An antibody Fv against a DUF2188 domain protein

The surface covered by this antibody ran from a charged loop near the target's N-terminus, across neighbouring strands and a second loop, to one side of a helix. The target was a DUF2188 domain-containing protein from Cellulomonadaceae, possibly a single domain of it.

Target sequence: MEVLGREEATMVQVHTIHDGGQWRNRVDGLQQGTAYDDRSCAVAAGRLIVSELGGTFYGHDVDGHVVESWASSARPRRETVTARYTA

Starting Fv: VH: QVQLVQSGAEVKKPGSSVKVSCKASGGTFRYYYISWVRQAPGQGLEWMGGIIVVFDDANYAQKFQGRVTITADESTSTAYMELSSLRSEDTAVYYCARVNSRDNYDLVVDVWGQGTMVTVSS VL: QSVLTQPPSVSGAPGQRVTISCTGGNSKIDEGSPIHWYQQLPGAAPKLLIYGRNNRPSGVPDRFSGSQSGTSASLAITGLQADDEADYYCQSGDNSTNTVFFGGGTQLTVL

This is the structural model for those sequences.
């Protein structure tokens, strides 16, 4: 089996983007289903994901430019994290 | 090296169900988007659906809506696809696959399982 | 249902150049969505060959290349070898729904 040689993700990248007159979050490029009319609500939801999982948040403006960013370390995991690098 | 290893071949009768497993190793399973793709003999690749593991968020191709269920178990790093009400037309190889959309990859399948042959016959 | 159209088959002689087209159909594909390519050798699982416009994973020789303009893409294979005889699939996706869809596949025969 082949892998693209990219790092194995241990933290997420979250982008709040404007799409079709509404705001949405993408987590590692995968769009989440909730649409927001208000950018600040989408940003709050996106930052919450980063605070829980660890990673980097990027907030975009209506033109697609990144205008804010924020990073958090991962919350402590409860059960399964110790074997991450054994493969 | 991320690997996806699937359960073995199955022979099923029409009207029954099949559940195929897909065990991941070599990475952080909870962050995967695991998709299922089937291929009938002599035919092309057909996407069935996928699951974003950490959110337990499955979506399905319209053709399979109502017959397919995709799940994941983080404790065993295993995704599952269950197809019900089997017909002879469901005879195919079923692949699990990791879809990568991080950074510039834009929904590319970057890891494939070895495939699981499911034969539906009386 | 496939939203990407590929010729059912192409052929070429060893050493020649062949191309395989992949054209967006009547479905909703965002303009500029990248097309990825897969090789499926007989009896094997598919393998990523080209991703994005023209990026090769490690181990894929540079005689394989891709190009894309809008929703139309092409895979080129130069210096054709017997081992290139396989099925080739293009693939794209819809980021608004996280869906994936494949072209119908092209059987390459090396004469």
């Amino acid at each position: 089996m082949e892998v693209l040689g990219r790092e194995e993700a241990t933290m997420v990248q979250v982008h709040t983007i404007h799409d079709g007159g509404q705001w949405r979050n993408r987590v590692d490029g995968l769009q989440q289903g909730t649409a927001y009319d208000d950018r600040s609500c989408a940003v709050a939801a996106g930052r919450l994901i980063v605070s829980e999982l660890g990673g980097t948040f990027y907030g975009h403006d209506v033109d697609g430019h990144v205008v804010e960013s924020w990073a958090s370390s991962a919350r402590p995991r409860r059960e399964t994290v110790t074997a991450r690098y054994t493969a | 090296q991320v690997q996806l290893v699937q359960s073995g071949a199955e022979v099923k009768k029409p009207g029954s169900s099949v559940k195929v497993s897909c065990k991941a190793s070599g990475g952080t399973f909870r962050y995967y988007y695991i998709s299922w793709v089937r291929q009938a003999p002599g035919q092309g690749l057909e996407w069935m659906g996928g699951i974003i593991v950490v959110f337990d968020d499955a979506n399905y191709a319209q053709k399979f809506q109502g017959r397919v269920t995709i799940t994941a178990d983080e404790s065993t790093s295993t995704a599952y696809m269950e197809l019900s009400s089997l017909r002879s037309e469901d005879t195919a190889v079923y692949y699990c696959a990791r879809v990568n959309s991080r950074d510039n990859y834009d929904l590319v399948v970057d890891v494939w399982g070895q495939g699981t042959m499911v034969t539906v016959s009386s | 249902q496939s939203v990407l159209t590929q010729p059912p088959s192409v052929s070429g002689a060893p050493g020649q150049r062949v191309t395989i087209s992949c054209t967006g159909g009547n479905s909703k594909i965002d303009e500029g969505s990248p097309i990825h390519w897969y090789q499926q050798l007989p009896g094997a699982a598919p393998k990523l060959l080209i991703y994005g416009r023209n990026n090769r994973p490690s181990g894929v020789p540079d005689r394989f290349s891709g190009s894309q303009s809008g929703t139309s893409a092409s895979l080129a294979i130069t210096g054709l070898q017997a081992d290139d005889e396989a099925d080739y699939y293009c693939q794209s996706g819809d980021n608004s729904t996280n869906t994936v869809f494949f072209g119908g596949g092209t059987q390459l025969t090396v004469l």

Nothing was tested at the bench, so all structures and binding effects here were computed. Antibody residues carry HC or LC, for heavy or light chain, and are numbered sequentially along each chain; all others belong to the target. Each trial was built on and compared with the best design so far, the template.

Trial 1 paired HC Arg102→Val in CDR-H3 with LC Tyr51→Phe in the framework, and was predicted to be severely damaging. The arginine had formed a salt bridge with Asp28 and hydrogen-bonded to the backbones of Met11 and Asp28, while the tyrosine lay against Leu4. The variant could not be placed reliably, leaving its contacts unknown.

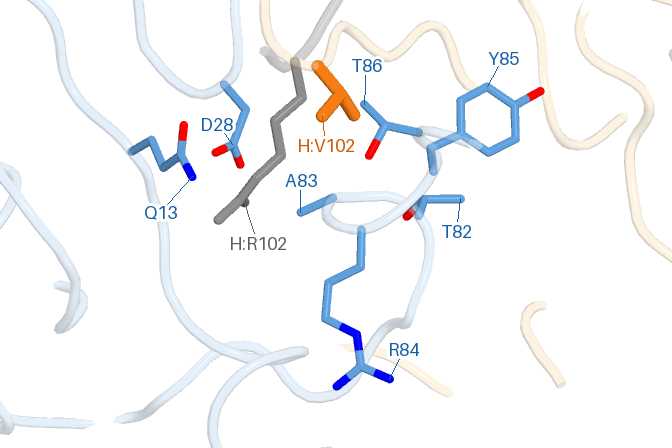
HC Arg102→Val with Gln13 and Asp28, showing the old side chain in gray, the new in orange and target residues in blue. The close-ups each come from a single predicted structure, whose polar contacts are dashed; the text follows the consensus of the predictions, so the two can differ.

In trial 2, HC Arg102→Asp alone was predicted to diminish binding greatly. Again no trustworthy pose emerged. Both replacements gave up arginine's reach and positive charge, which probably suited the acidic Asp28.

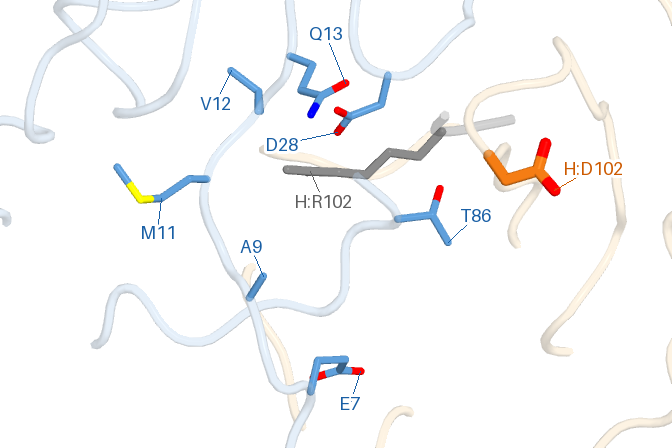
HC Arg102→Asp with target Met11, Gln13 and Asp28.

Trial 3, HC Asn100→Asp in CDR-H3, was predicted to be advantageous. The asparagine had only grazed Leu4; aspartate settled against it and formed a salt bridge with Arg6, as HC Asp103 now did too. HC Arg102 traded its backbone bonds to Met11 and Asp28 for one to Glu7. A similarly sized side chain had gained a charge complementary to Arg6, the likely benefit, and this became the template.

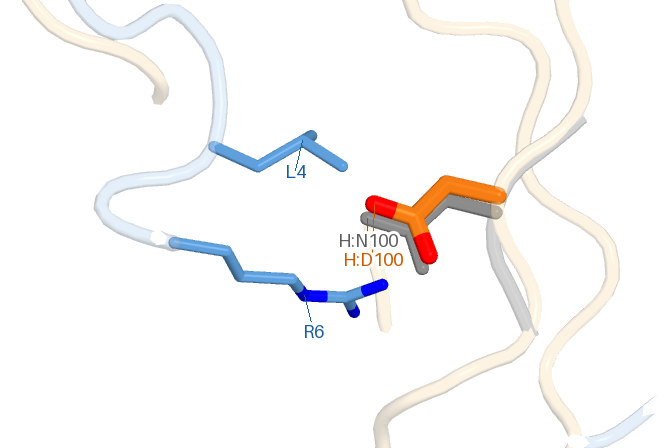
HC Asn100→Asp with target Leu4 and Arg6.

Trial 4 combined HC Phe55→Trp in CDR-H2 with LC Ser96→Asp in CDR-L3, giving a far poorer predicted binder. Phenylalanine had rested on Val27, Gln32, Ile49 and Leu53; the larger ring lost Leu53. The aspartate kept the backbone bond to Gln31 and paired with Arg26, but approached the like-charged Asp19. Either bulk or repulsion could have been responsible.

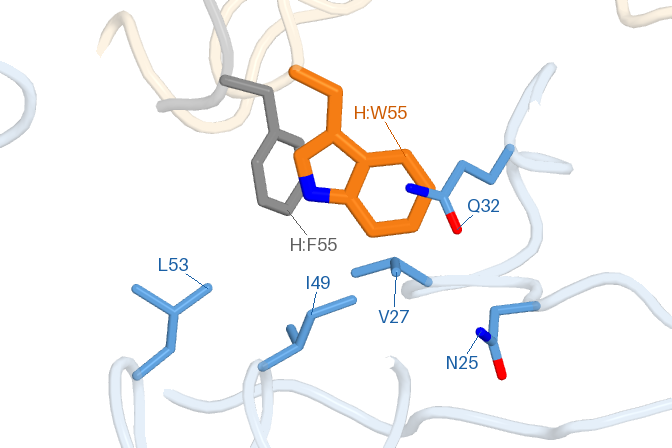
HC Phe55→Trp with target Val27, Gln32, Ile49 and Leu53.

HC Phe55→Leu with LC Ser96→Thr, in trial 5, was predicted to be deleterious. Leucine held Gln32 and Ile49 but fell short of Val27 and Leu53, and threonine lost the bond to Gln31. Each substitution gave something up, so neither could take sole blame.

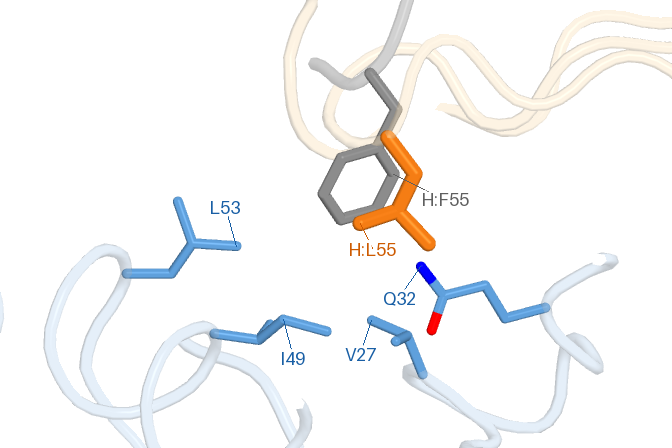
HC Phe55→Leu with target Val27, Gln32, Ile49 and Leu53.

In trial 6, HC Tyr31→Arg in CDR-H1 was predicted to boost binding. Tyrosine had lain along Ala9 to Val12. Arginine retained the Val12 contact and the hydrogen bond to the Thr10 backbone, and added a salt bridge with Asp28. The pose shifted, bringing HC Arg30 onto Glu52 and Leu53. The new charge pairs plausibly outweighed the lost ring contacts, and the substitution was carried forward.

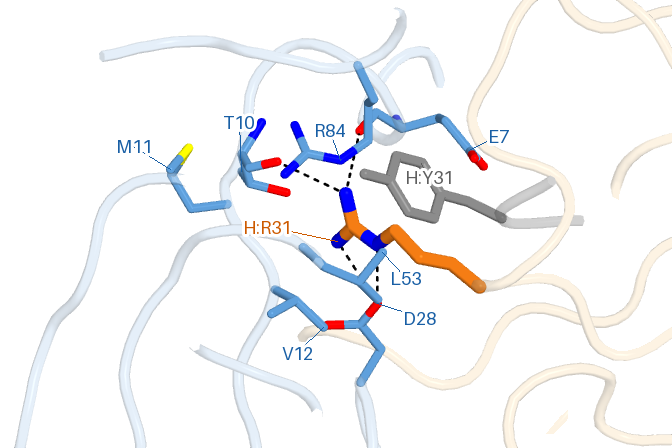
HC Tyr31→Arg with target Thr10, Val12 and Asp28.

Trial 7 introduced HC Phe55→Val and, in CDR-L2, LC Ser58→Tyr, together predicted to be strongly deleterious. Valine kept Gln32 and Ile49 but missed Asn25 and Val27, which the ring covered in this template. Tyrosine merely brushed Glu2, where serine had made a hydrogen bond. Both losses may have contributed.

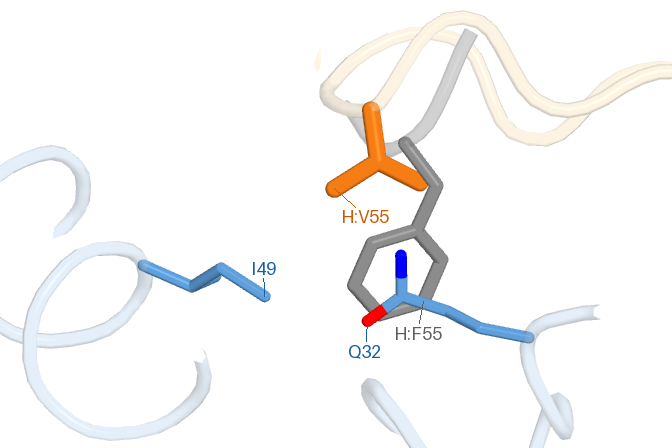
HC Phe55→Val with target Gln32 and Ile49, the old binder laid onto the new pose.

Trial 8, HC Phe55→Leu by itself, produced a poorer predicted binder. Leucine touched Val27 and Gln32 but gave up Asn25 and Ile49, and neighbouring HC Val54 slipped off Val27. Greasiness alone seemed insufficient; a flat ring apparently spanned the strand and helix better.

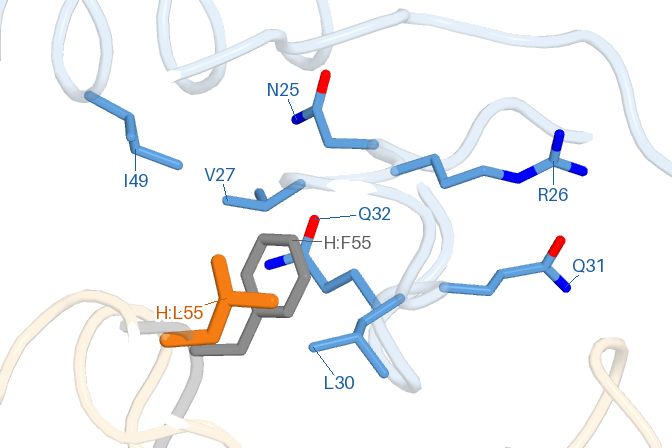
HC Phe55→Leu with target Asn25, Val27, Gln32 and Ile49.

Trial 9 joined HC Phe55→Leu to HC Asp110→Glu in CDR-H3, and was predicted to diminish binding. Leucine lost the same contacts as before. Aspartate had sat against Leu4, whereas the longer glutamate only skimmed Leu4 to Arg6, offering no evident compensation.

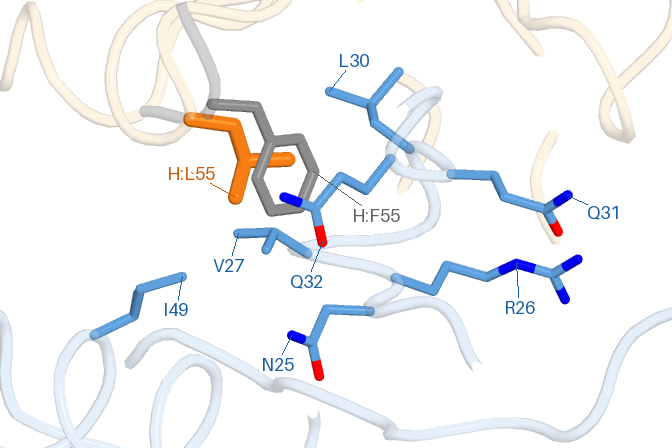
HC Phe55→Leu with target Asn25, Val27, Gln32 and Ile49.

HC Tyr32→Trp in CDR-H1, trial 10, was predicted to be neutral. Tyrosine had leaned on Glu7, while tryptophan found no lasting partner. That contact may have mattered little, or been offset by new light-chain contacts with Val3. The template stayed unchanged.

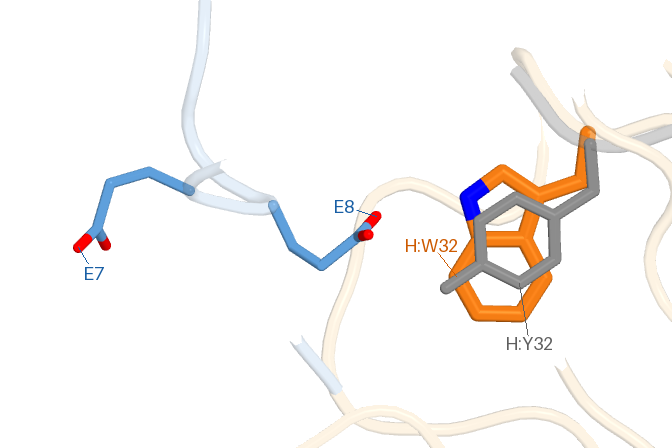
HC Tyr32→Trp with target Glu7 and Glu8.

Trial 11 brought together HC Asp57→Glu in CDR-H2 and LC Thr99→Ile in CDR-L3, and was predicted to be beneficial. Aspartate had hydrogen-bonded to the Gly33 backbone. Glutamate, one carbon longer, kept that bond, lay against Gln32 and Gly33, and bonded to both the backbone and side chain of Thr34. Neither residue at LC 99 made steady target contact. Extra reach was the likelier explanation, though it was not isolated, and both substitutions entered the template.

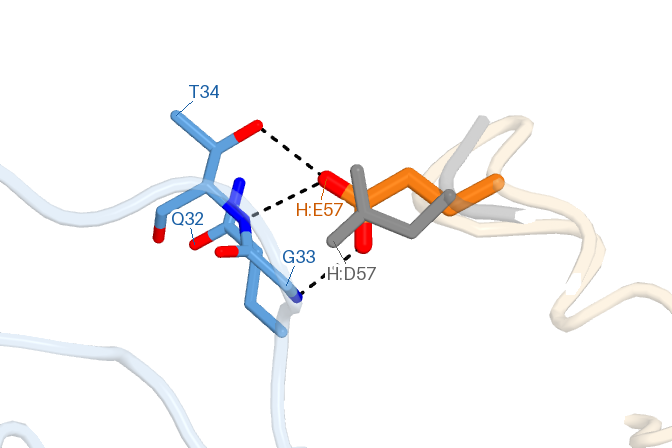
HC Asp57→Glu with target Gln32, Gly33 and Thr34.

In trial 12, HC Ile52→Val in CDR-H2 and HC Arg98→Ser in CDR-H3 were predicted to be tolerated, without a gain. Valine still met Leu30, as isoleucine had. Serine abandoned the salt bridge with Glu8, suggesting that this pairing was dispensable here. Neither was kept.

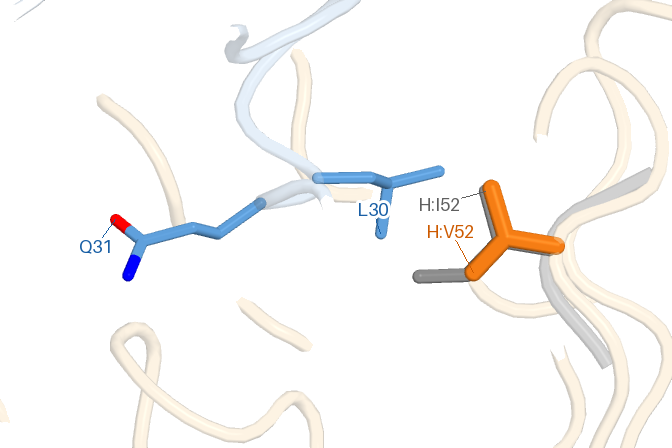
HC Ile52→Val with target Leu30 and Gln31.

Trial 13, HC Asp100→Glu, left predicted binding about the same. Glutamate lost the Arg6 salt bridge and only grazed Leu4. That bridge alone therefore could not explain the earlier gain; perhaps negative charge in the vicinity was enough. Aspartate stayed.

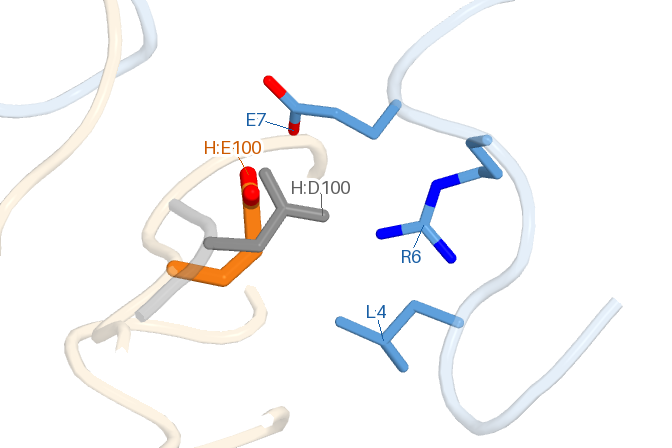
HC Asp100→Glu with target Leu4, Arg6 and Glu7.

Trial 14, HC Val54→Ala in CDR-H2 with HC Ser101→Thr in CDR-H3, was predicted to be highly damaging. Alanine kept Val27 but lost valine's contact with Ile49. Threonine stayed on Leu30 and exchanged contact with Gly29 for a hydrogen bond to the Asp28 backbone. Thinner hydrophobic packing may have hurt, but these modest changes did not fully explain so large a drop.

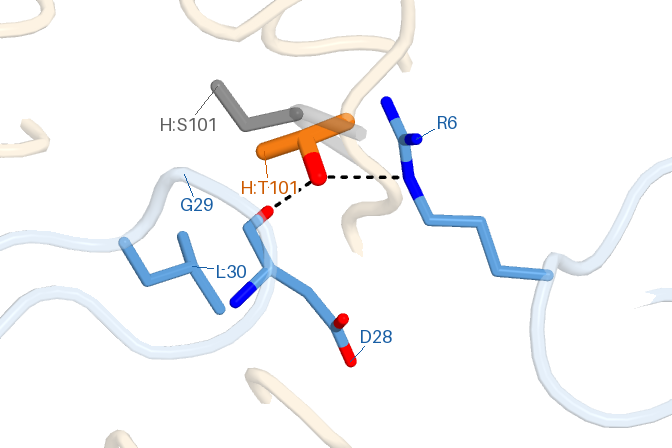
HC Ser101→Thr with target Asp28, Gly29 and Leu30.

HC Val54→Ser and HC Phe55→Tyr made trial 15 a much poorer predicted binder. Serine left Val27 and Ile49 and scarcely reached Leu53. Tyrosine bonded to the Val27 backbone and touched Ile49 but left Asn25 and Gln31, while HC Glu57 lost much of its grip. Adding hydroxyls probably suited this largely nonpolar patch badly, though their effects were not separated.

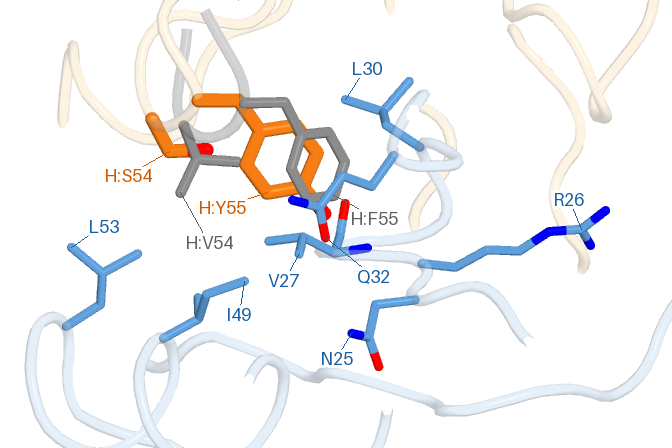
HC Val54→Ser and HC Phe55→Tyr with target Val27, Gln32, Ile49 and Leu53.

Trial 16 combined HC Glu57→Asp with LC Gly93→Ala in CDR-L3, and was predicted to be deleterious. The shorter acid retained only its bond to the Gly33 backbone, losing Gln32 and Thr34. LC 93 had no steady target contact before or after. This supported the value of glutamate's reach, although an indirect effect of alanine remained possible.

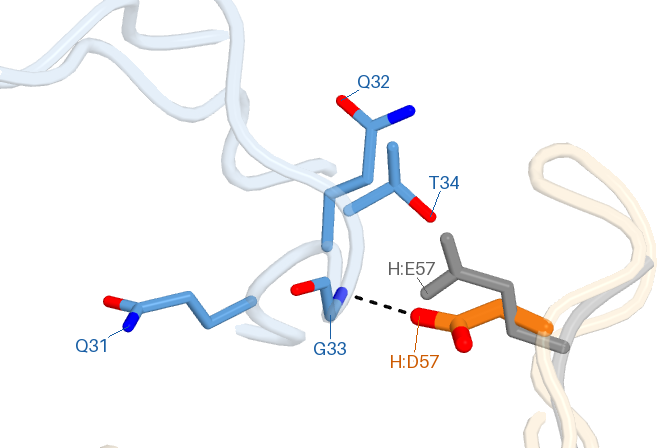
HC Glu57→Asp with target Gln32, Gly33 and Thr34.

In trial 17, HC Tyr33→Arg in CDR-H1 was predicted to diminish binding. Both side chains lay on Leu30, but arginine found no acidic partner. An aromatic face was presumably a better match for leucine than a flexible, charged chain.

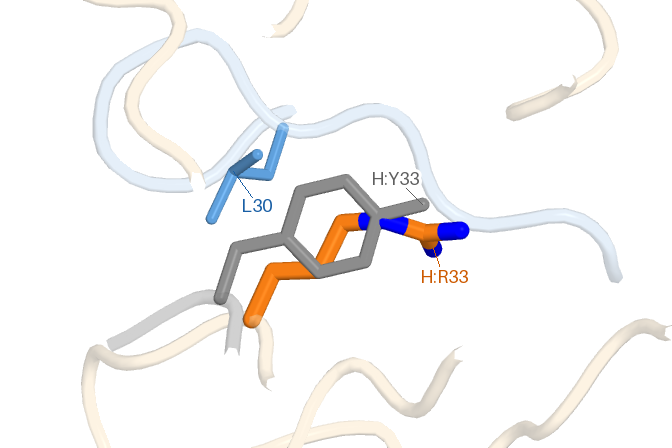
HC Tyr33→Arg with target Leu30.

The best design overall came from trial 11 and carried HC Tyr31→Arg, HC Asp57→Glu, HC Asn100→Asp and LC Thr99→Ile. It was a far better predicted binder than the starting Fv, with a confidently modelled interface.

Final Fv: VH: QVQLVQSGAEVKKPGSSVKVSCKASGGTFRRYYISWVRQAPGQGLEWMGGIIVVFDEANYAQKFQGRVTITADESTSTAYMELSSLRSEDTAVYYCARVDSRDNYDLVVDVWGQGTMVTVSS VL: QSVLTQPPSVSGAPGQRVTISCTGGNSKIDEGSPIHWYQQLPGAAPKLLIYGRNNRPSGVPDRFSGSQSGTSASLAITGLQADDEADYYCQSGDNSTNIVFFGGGTQLTVL

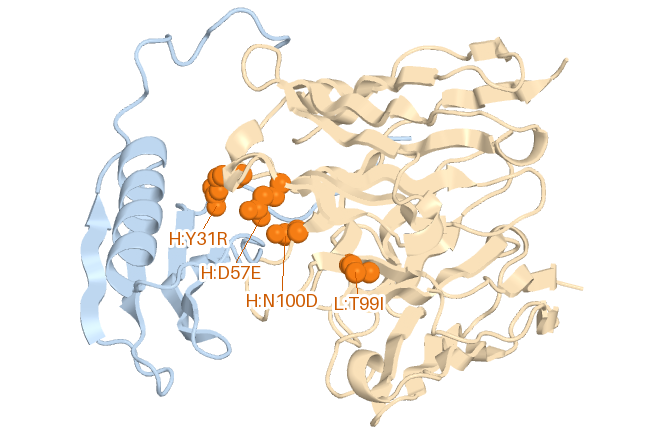
The final complex, with the target pale blue, the binder pale orange and side chains that differ from the start as orange spheres.

For this target, the predictions favored matching charges around a hydrophobic patch. That meant arginine at HC 31 and HC 102 beside Asp28 and the Arg6 to Val12 stretch, and an acid at HC 100 near Arg6. They favored phenylalanine at HC 55 and valine at HC 54 over Val27 and its surroundings, tyrosine at HC 33 on Leu30, and glutamate at HC 57, long enough to reach Thr34. LC Ser96 held a backbone bond to Gln31, while HC 32, 52 and 98 allowed some latitude.

The predictions argued against replacing HC Arg102 with a short side chain, giving up the ring at HC 55, or setting an unpartnered charge against Leu30. Less certainly, since these came in pairs, they disfavored smaller or polar residues at HC 54, tryptophan or tyrosine at HC 55, a shorter acid at HC 57, and replacing LC Ser96.